User: The target is the UPF0225 protein NCTC10616_02018 from Pseudomonadota: MNTHHTPPCPCGSGTSYAGCCRPLHLRHILPATAETLMRARYSAYVLHLIDYIVATTVPAQQAFLDAAELMQWSIGTEWLGLNVIAHRNFGKQHAQVEFEACFRDGQHRSAHHELSGFVNIGGQWYFIDPTVPHPAMKQPCICGSGKKFKACCGKYLQPAA

The starting design is a 72-residue minibinder: NEDEELLEILLRYIRRSASSVREFREEYATTEESRQRVIDVISRAIESSPPKSFTQFELFQLRRVLRYLRSQ

Here is the predicted structure of the unmutated complex.
Amino acid sequence: MNTHHTPPCPCGSGTSYAGCCRPLHLRHILPATAETLMRARYSAYVLHLIDYIVATTVPAQQAFLDAAELMQWSIGTEWLGLNVIAHRNFGKQHAQVEFEACFRDGQHRSAHHELSGFVNIGGQWYFIDPTVPHPAMKQPCICGSGKKFKACCGKYLQPAA
Amino acid sequence: NEDEELLEILLRYIRRSASSVREFREEYATTEESRQRVIDVISRAIESSPPKSFTQFELFQLRRVLRYLRSQ
Repeated sequence: MNTHHTPPCPCGSGTSYAGCCRPLHLRHILPATAETLMRARYSAYVLHLIDYIVATTVPAQQAFLDAAELMQWSIGTEWLGLNVIAHRNFGKQHAQVEFEACFRDGQHRSAHHELSGFVNIGGQWYFIDPTVPHPAMKQPCICGSGKKFKACCGKYLQPAA
Repeated sequence: NEDEELLEILLRYIRRSASSVREFREEYATTEESRQRVIDVISRAIESSPPKSFTQFELFQLRRVLRYLRSQ
């Protein structure tokens, strides 16, 4: 802890970065919930910690991510805030987090409403990226459980009904 | 003009949310022919001279769609 108060966490939790997302970004602790992971991923985008974004995406999906493009977007965007609307658990292994992220992109102010899916693999939460290739619906799930993708993580590629 | 309409449709999906881009693909890129058409439309728009004006988010998502479709 330094001799002055650390800046507030970019995730909008109301606490300092040092007391909120920093220990997660340093990998000292794992997020206890999907919401905590989502907040840490938002803060990582604000702080340009793209390795954290990649490492916290479902491992089977990580090879489809382009770290340079993620960095470009992270750096080129003025991040204006995060509002977490809801967090729902689905059994022990899945969750969804509904949120609104605000940013300025050049002279344009944008707000994006998202419903993101998450999966717990081996005690660790991961983001399920809906924008990268996925297995066929009847093939084994990306989480490594052996369940069919349709009946497992595939349920969380779509917005909830 | 048809190509411009398809691009504008894709941009409307992108502006809604990152996750809605998958819905675009499932509606507008369902055949080899339609997939290749979307690839061509995005490629020409990104590489046009003079460049089309896109926000950083739009450009980011357009590149991701292009990479996805080319990998199929």

Where does it sit?

Expert: Every structure and binding effect here is computed, not measured. The binder's fourth helix lays Phe57 against target Trp73 and His112, and Phe60 against target Glu69, Leu70 and Trp73. Its Arg64 forms a salt bridge with target Asp129, as Arg67 does with target Asp66 and Glu69. The second helix reaches target Glu114, Leu157 and Gln158.

User: What happens on mutating binder arginine 22 to lysine and arginine 63 to glutamine?

Expert: The ranking is essentially unchanged. Lys22 still touches target Leu157 but loses the hydrogen bond to Gln158, while Gln63 settles against target Glu69. Only gains are carried forward, so the start remains the working design, the reference for comparison.

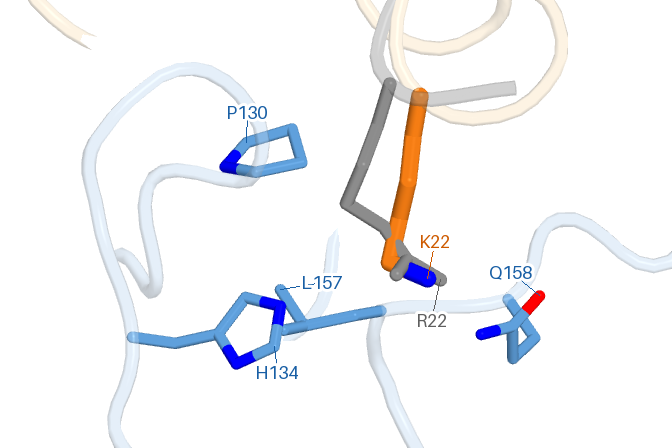
Arginine 22 to lysine, with the old side chain gray, the new one orange, and target Pro130, His134, Leu157 and Gln158 blue. Here and below, any dashes link polar atoms that lie close in one sampled model; the text goes by what most predictions agree on, which may be fewer bonds.

User: And isoleucine 14 to threonine with arginine 15 to serine?

Expert: That ranks lower. Ile14 grazes target His112 and the Arg15 backbone hydrogen-bonds to it, but the mutant cannot be placed reliably, so its contacts offer no explanation.

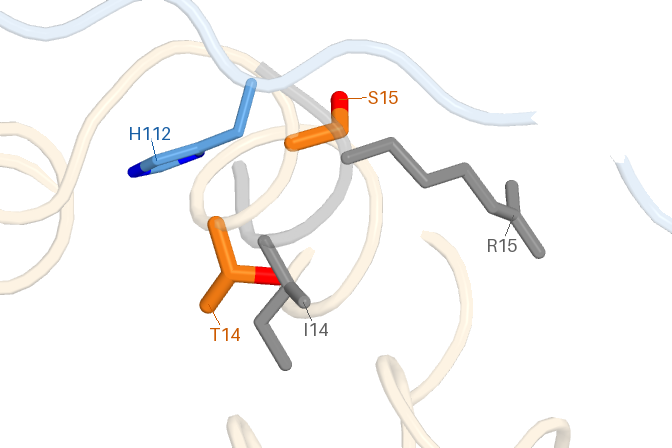
Isoleucine 14 to threonine and arginine 15 to serine, beside target His112.

User: What about alanine 18 to leucine with tyrosine 68 to valine?

Expert: It is a large predicted gain, and both enter the working design. Leu18 keeps the backbone hydrogen bond to target Glu114 and adds packing against Glu114 and Thr131. Val68 retains target Pro133 but leaves Val132. Binder Val21 and Arg25 also reach target Thr131, and binder Arg63 hydrogen-bonds to target Gln72. Leucine may fill space that alanine leaves open, though this trial cannot separate the mutations.

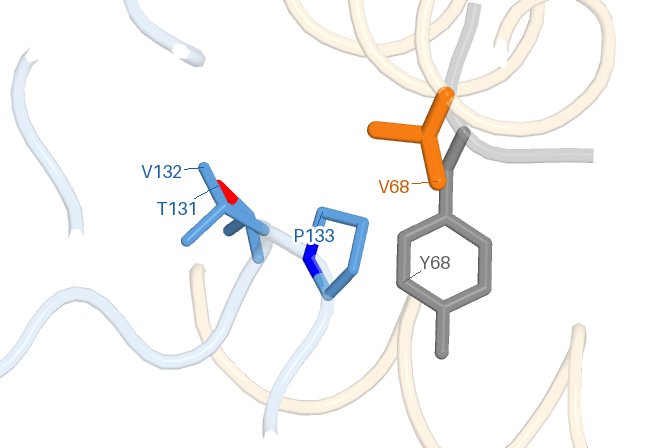
Tyrosine 68 to valine, near target Thr131, Val132 and Pro133.

User: How does phenylalanine 57 to tryptophan fare?

Expert: It is predicted to destabilize the complex. The larger ring keeps target Trp73 and His112 and adds Phe103, but binder Val21 loses target Thr131. The extra bulk may disturb the fit elsewhere.

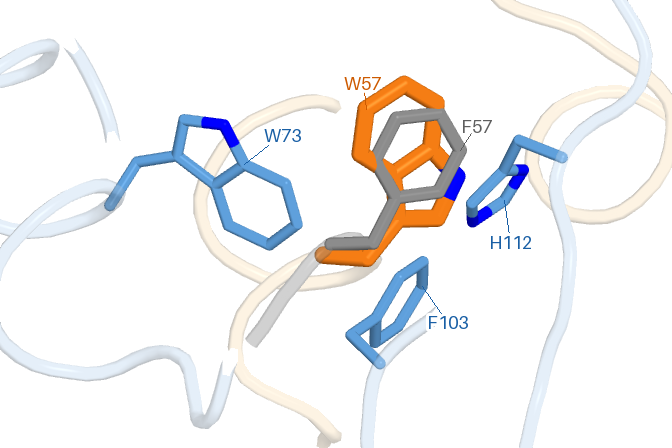
Phenylalanine 57 to tryptophan, among target Trp73, Phe103 and His112.

User: Arginine 16 to glutamate with serine 17 to threonine?

Expert: By the model, this is less likely to bind. Before and after, both positions only skim the target around His112 and His113. Binder Val21 again leaves target Thr131, but the cause is unclear.

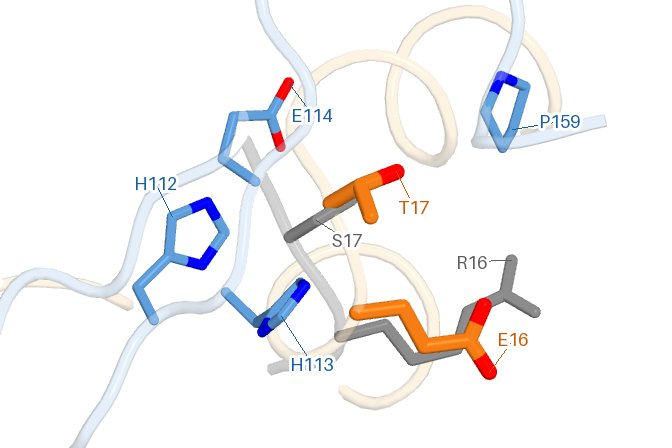
Arginine 16 to glutamate and serine 17 to threonine, near target His112, His113, Glu114 and Pro159.

User: What comes of glutamine 56 to leucine and phenylalanine 60 to histidine?

Expert: A predicted loss. Leu56 preserves the contacts with target Gly76 and Asp105. His60 gains a hydrogen bond to target Glu69 but gives up Leu70, suggesting that a smaller, polar ring covers this hydrophobic patch less well.

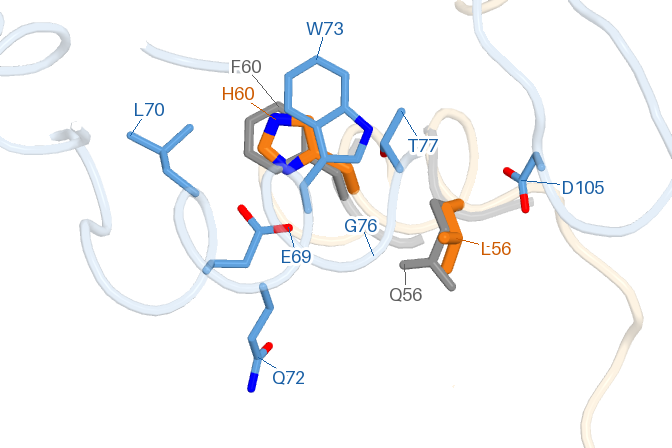
Glutamine 56 to leucine and phenylalanine 60 to histidine, with target Glu69, Leu70, Trp73, Gly76 and Asp105.

User: And glutamate 23 to valine with glutamine 56 to proline?

Expert: The pair ranks higher and joins the working design. Where Glu23 only brushes target Pro159, Val23 rests against target Ala160. Pro56 stays against target Gly76 and Asp105, losing its backbone hydrogen bond to the latter while binder Thr55 gains one. Proline may steady the start of the helix, but neither mutation is tested alone.

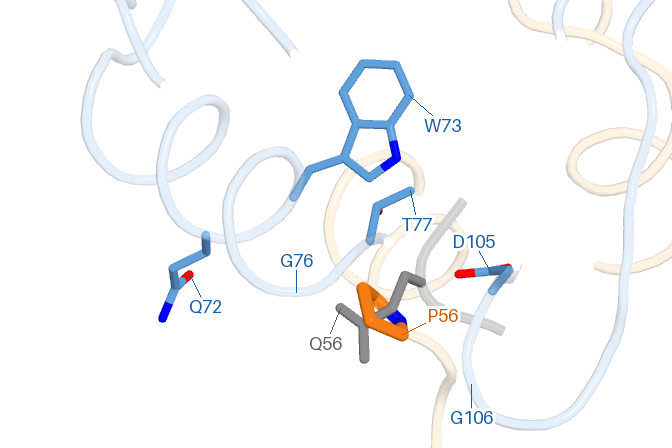
Glutamine 56 to proline, near target Trp73, Gly76 and Asp105.

User: Phenylalanine 57 to tyrosine with valine 68 to tyrosine?

Expert: This ranks lower. Tyr57 adds target Phe103 and Tyr68 regains target Val132, yet binder Arg22 loses hydrogen bonds to the target backbone and binder Val21 leaves target Thr131. Bulk on one helix may unsettle the other.

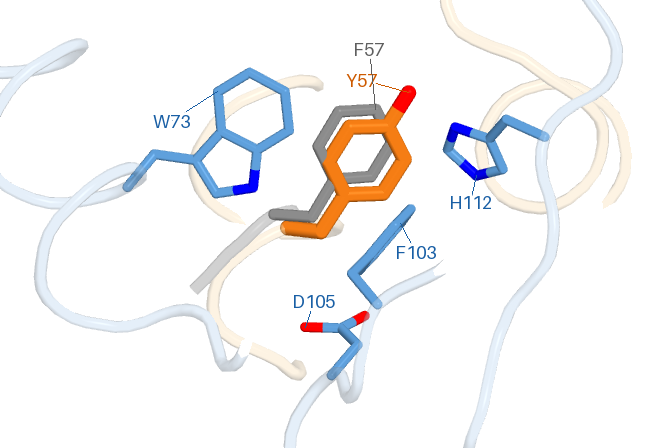
Phenylalanine 57 to tyrosine, with target Trp73, Phe103, Asp105 and His112.

User: What about leucine 18 to alanine with valine 65 to tyrosine?

Expert: Together they are predicted to destabilize the complex. Ala18 keeps the backbone bond to target Glu114 but no longer reaches Thr131. Binder position 65 has no lasting target contact either way, so losing leucine is the likelier cause.

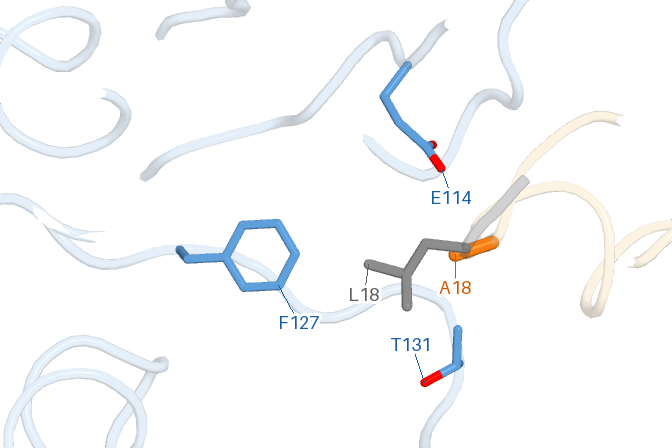
Leucine 18 to alanine, near target Glu114, Phe127 and Thr131.

User: And leucine 18 to alanine with serine 19 to glutamine?

Expert: The predicted loss is large. Gln19 keeps serine's contact with target Pro130, adds Gln158 and Pro159, and hydrogen-bonds to the Leu115 backbone. However, Ala18 loses target Thr131, and binder Val23 loses target Ala160. Glutamine's own effect cannot be separated here.

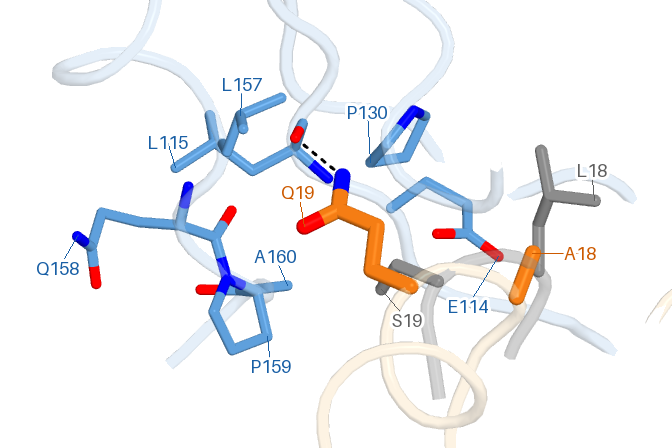
Leucine 18 to alanine and serine 19 to glutamine, with target Glu114, Leu115, Pro130 and Pro159.

User: Serine 19 to asparagine with arginine 63 to tyrosine?

Expert: That ranks far lower. Asn19 adds target Gln158, but Tyr63 loses the hydrogen bond to target Gln72, and binder Arg67 loses packing against target Asp66. Removing a positive charge beside target Glu69 may contribute, although the earlier trial with Gln63 tolerates that.

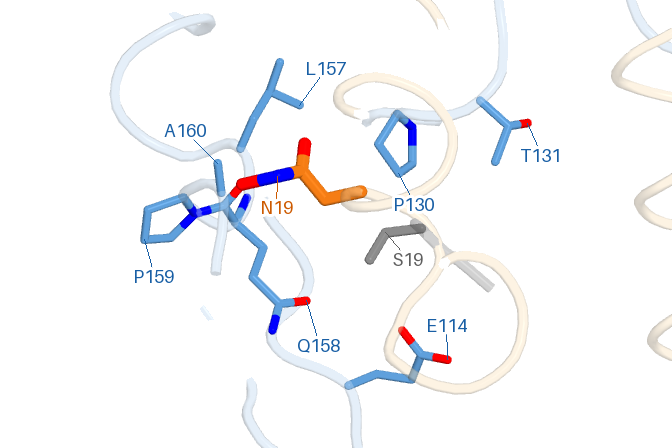
Serine 19 to asparagine, near target Glu114, Pro130 and Gln158.

User: How about glutamate 32 to proline with phenylalanine 57 to glutamine?

Expert: The model makes this less likely to bind. Binder position 32 stays off the interface. Gln57 keeps phenylalanine's partners and hydrogen-bonds to target Trp73, but binder Leu18 and Val21 leave target Thr131. Either the missing ring or a proline in the third helix could be responsible.

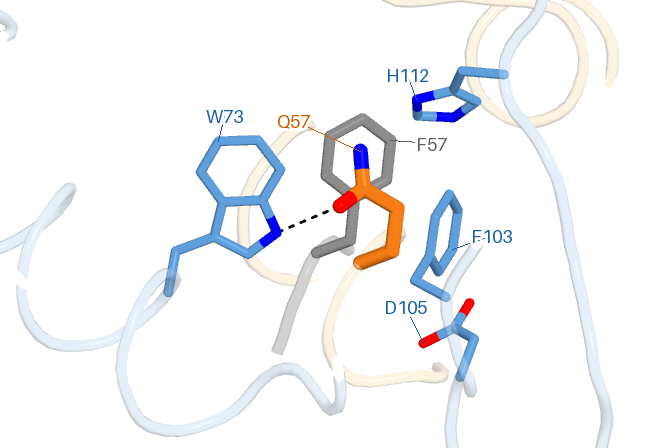
Phenylalanine 57 to glutamine, among target Trp73, Phe103, Asp105 and His112.

User: What does glutamine 61 to tyrosine do?

Expert: It is predicted to stabilize the complex, and the working design takes it. Gln61 has no persistent partner, whereas Tyr61 lies against target Trp73 and Thr131. The ring plausibly links the patches that binder Phe57 and Leu18 occupy.

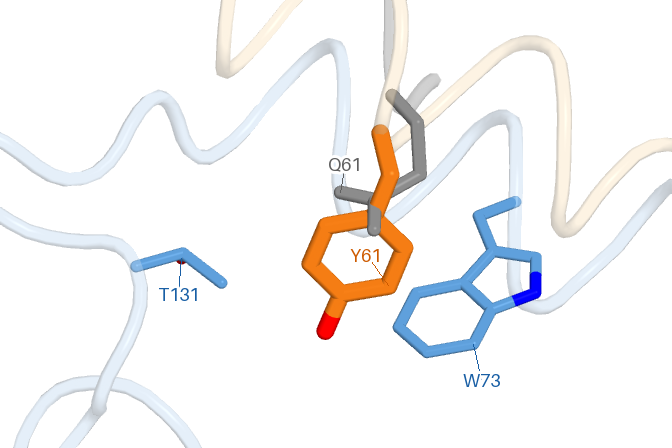
Glutamine 61 to tyrosine, with target Trp73 and Thr131.

User: Arginine 16 to alanine with phenylalanine 57 to asparagine?

Expert: A large predicted loss follows. Ala16 gives up target Ala160. Asn57 keeps target Phe103 and gains a backbone hydrogen bond to Asp105, but loses Trp73 and His112. A short amide probably cannot replace a ring among these aromatic neighbours.

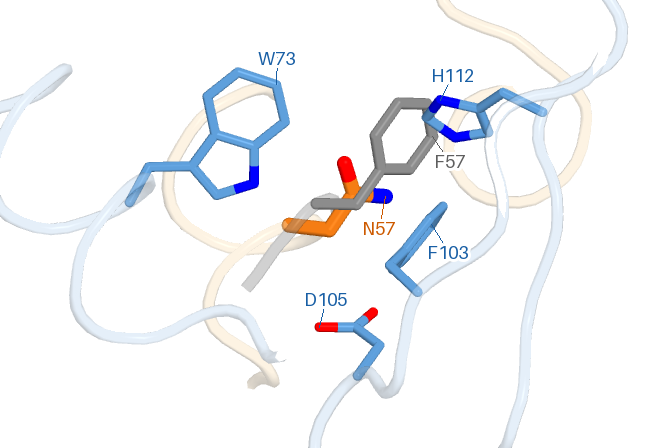
Phenylalanine 57 to asparagine, near target Trp73, Phe103, Asp105 and His112.

User: And arginine 22 to lysine with phenylalanine 57 to tyrosine?

Expert: This ranks much lower. Lys22 trades a hydrogen bond to the target Leu157 backbone for contact with His134. Tyr57 keeps the same aromatic partners, while binder Pro56 leaves target Gly76. The hydroxyl may fit poorly, but Tyr57 never appears alone.

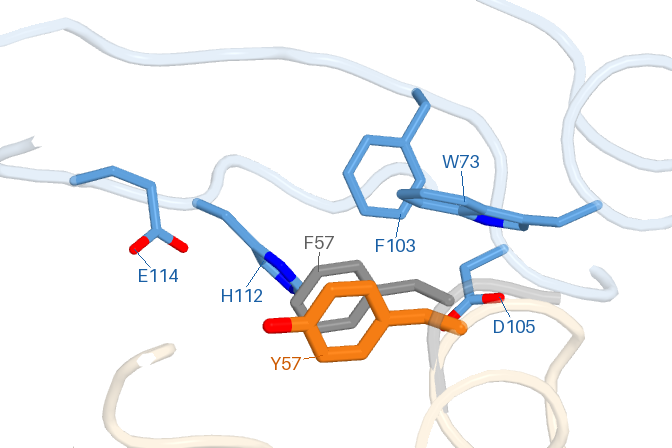
Phenylalanine 57 to tyrosine, with target Trp73, Phe103, His112 and Glu114.

User: What about arginine 22 to aspartate?

Expert: It is less likely to bind, by the model. Asp22 hydrogen-bonds to target His134 instead of Leu157, and the binder shifts, moving its Leu18 from target Glu114 to Leu115. The new bonds apparently do not make up for the rearrangement.

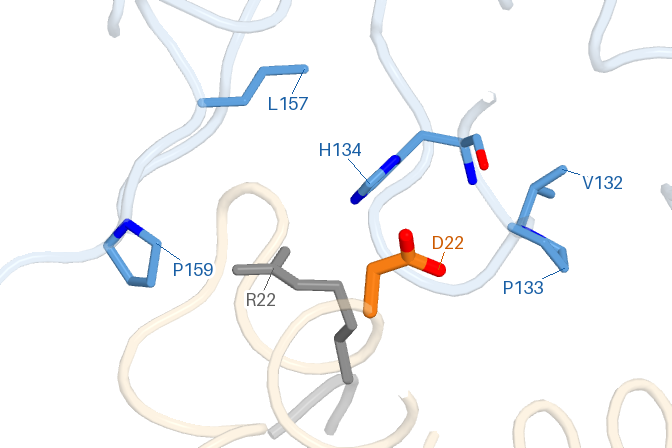
Arginine 22 to aspartate, near target Pro133, His134 and Leu157.

User: Serine 17 to asparagine?

Expert: That is a predicted loss. This loop residue moves from target Ala160 to Gln158 and hydrogen-bonds to the Pro159 backbone. Meanwhile, binder Leu18 and Arg22 lose their hydrogen bonds to target Glu114 and Leu157, respectively, which may be the greater cost.

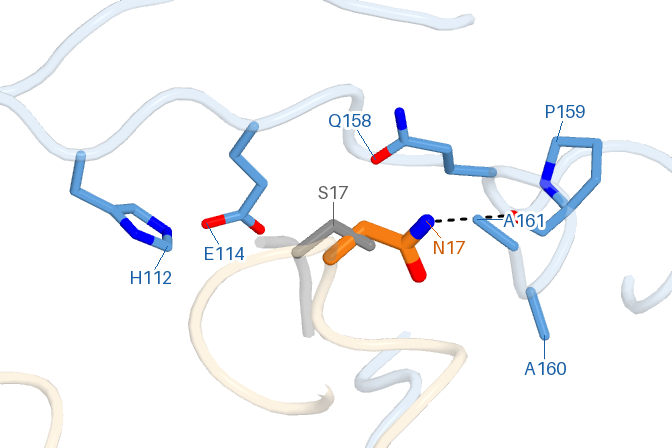
Serine 17 to asparagine, beside target Gln158, Pro159 and Ala160.

User: How do serine 19 to histidine and tyrosine 61 to histidine fare?

Expert: They rank about level with the working design, which stays as it is. His19 swaps a hydrogen bond to the target Gln158 backbone for broader packing along Leu157 to Pro159, while His61 only grazes target Trp73 and Thr131. The effects may cancel.

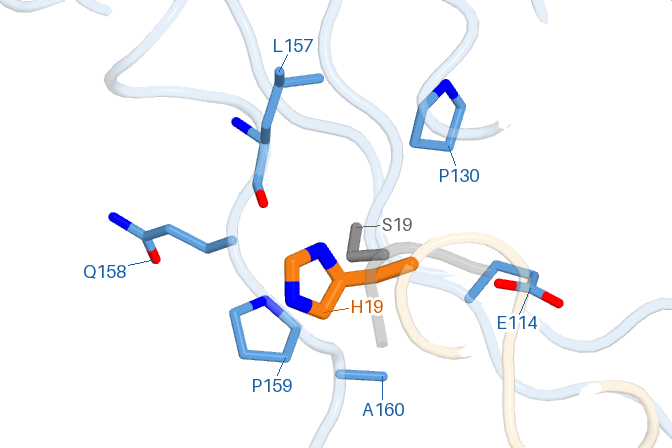
Serine 19 to histidine, near target Leu157, Gln158 and Pro159.

User: And serine 19 to glutamine with phenylalanine 60 to tyrosine?

Expert: This ranks higher, and both are kept. Gln19 hydrogen-bonds to the backbone of target Leu115 instead of Gln158, and nestles against Pro130, Leu157 and Pro159. Tyr60 retains target Glu69, Leu70 and Trp73. Glutamine's reach may help when binder Leu18 is present, unlike in its earlier trial, but Tyr60 could also contribute.

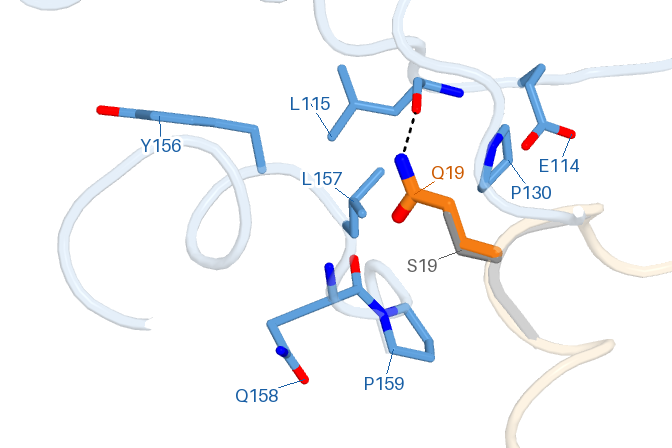
Serine 19 to glutamine, with target Leu115, Pro130, Leu157 and Pro159.

User: Which design is best overall?

Expert: This working design, which ranks far above the start and has a confidently predicted interface: NEDEELLEILLRYIRRSLQSVRVFREEYATTEESRQRVIDVISRAIESSPPKSFTPFELYYLRRVLRVLRSQ

It carries Leu18, Gln19, Val23, Pro56, Tyr60, Tyr61 and Val68.

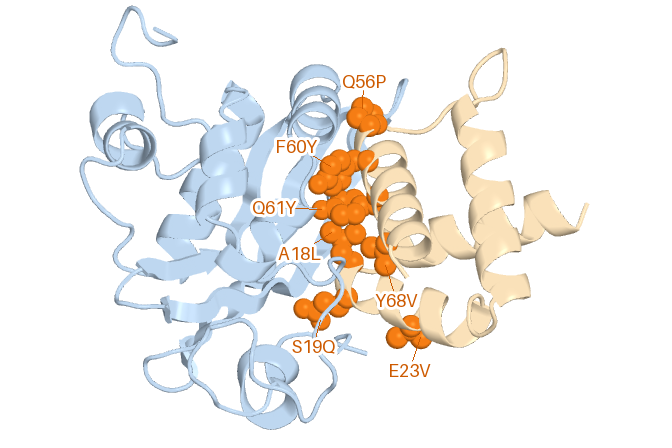
The final complex, with the target pale blue, the binder pale orange and side chains that differ from the start as orange spheres.

User: What does this target want from a binder?

Expert: The predictions favor aromatic rings around target Trp73: phenylalanine at binder position 57, phenylalanine or tyrosine at 60, and tyrosine at 61. They also favor leucine at 18, against target Glu114 and Thr131, and arginine over aspartate at 22. Binder Gln19, Val23, Pro56 and Val68 belong to favorable pairs, without individual credit. Binder Arg64 and Arg67 complement target Asp129 and Asp66, though neither is tested, and binder Arg63 hydrogen-bonds to target Gln72.

The predictions argue against larger or more polar residues at binder position 57, alanine at 18, asparagine at 17 and probably histidine at 60. New hydrogen bonds tend not to help when they come at the expense of established contacts.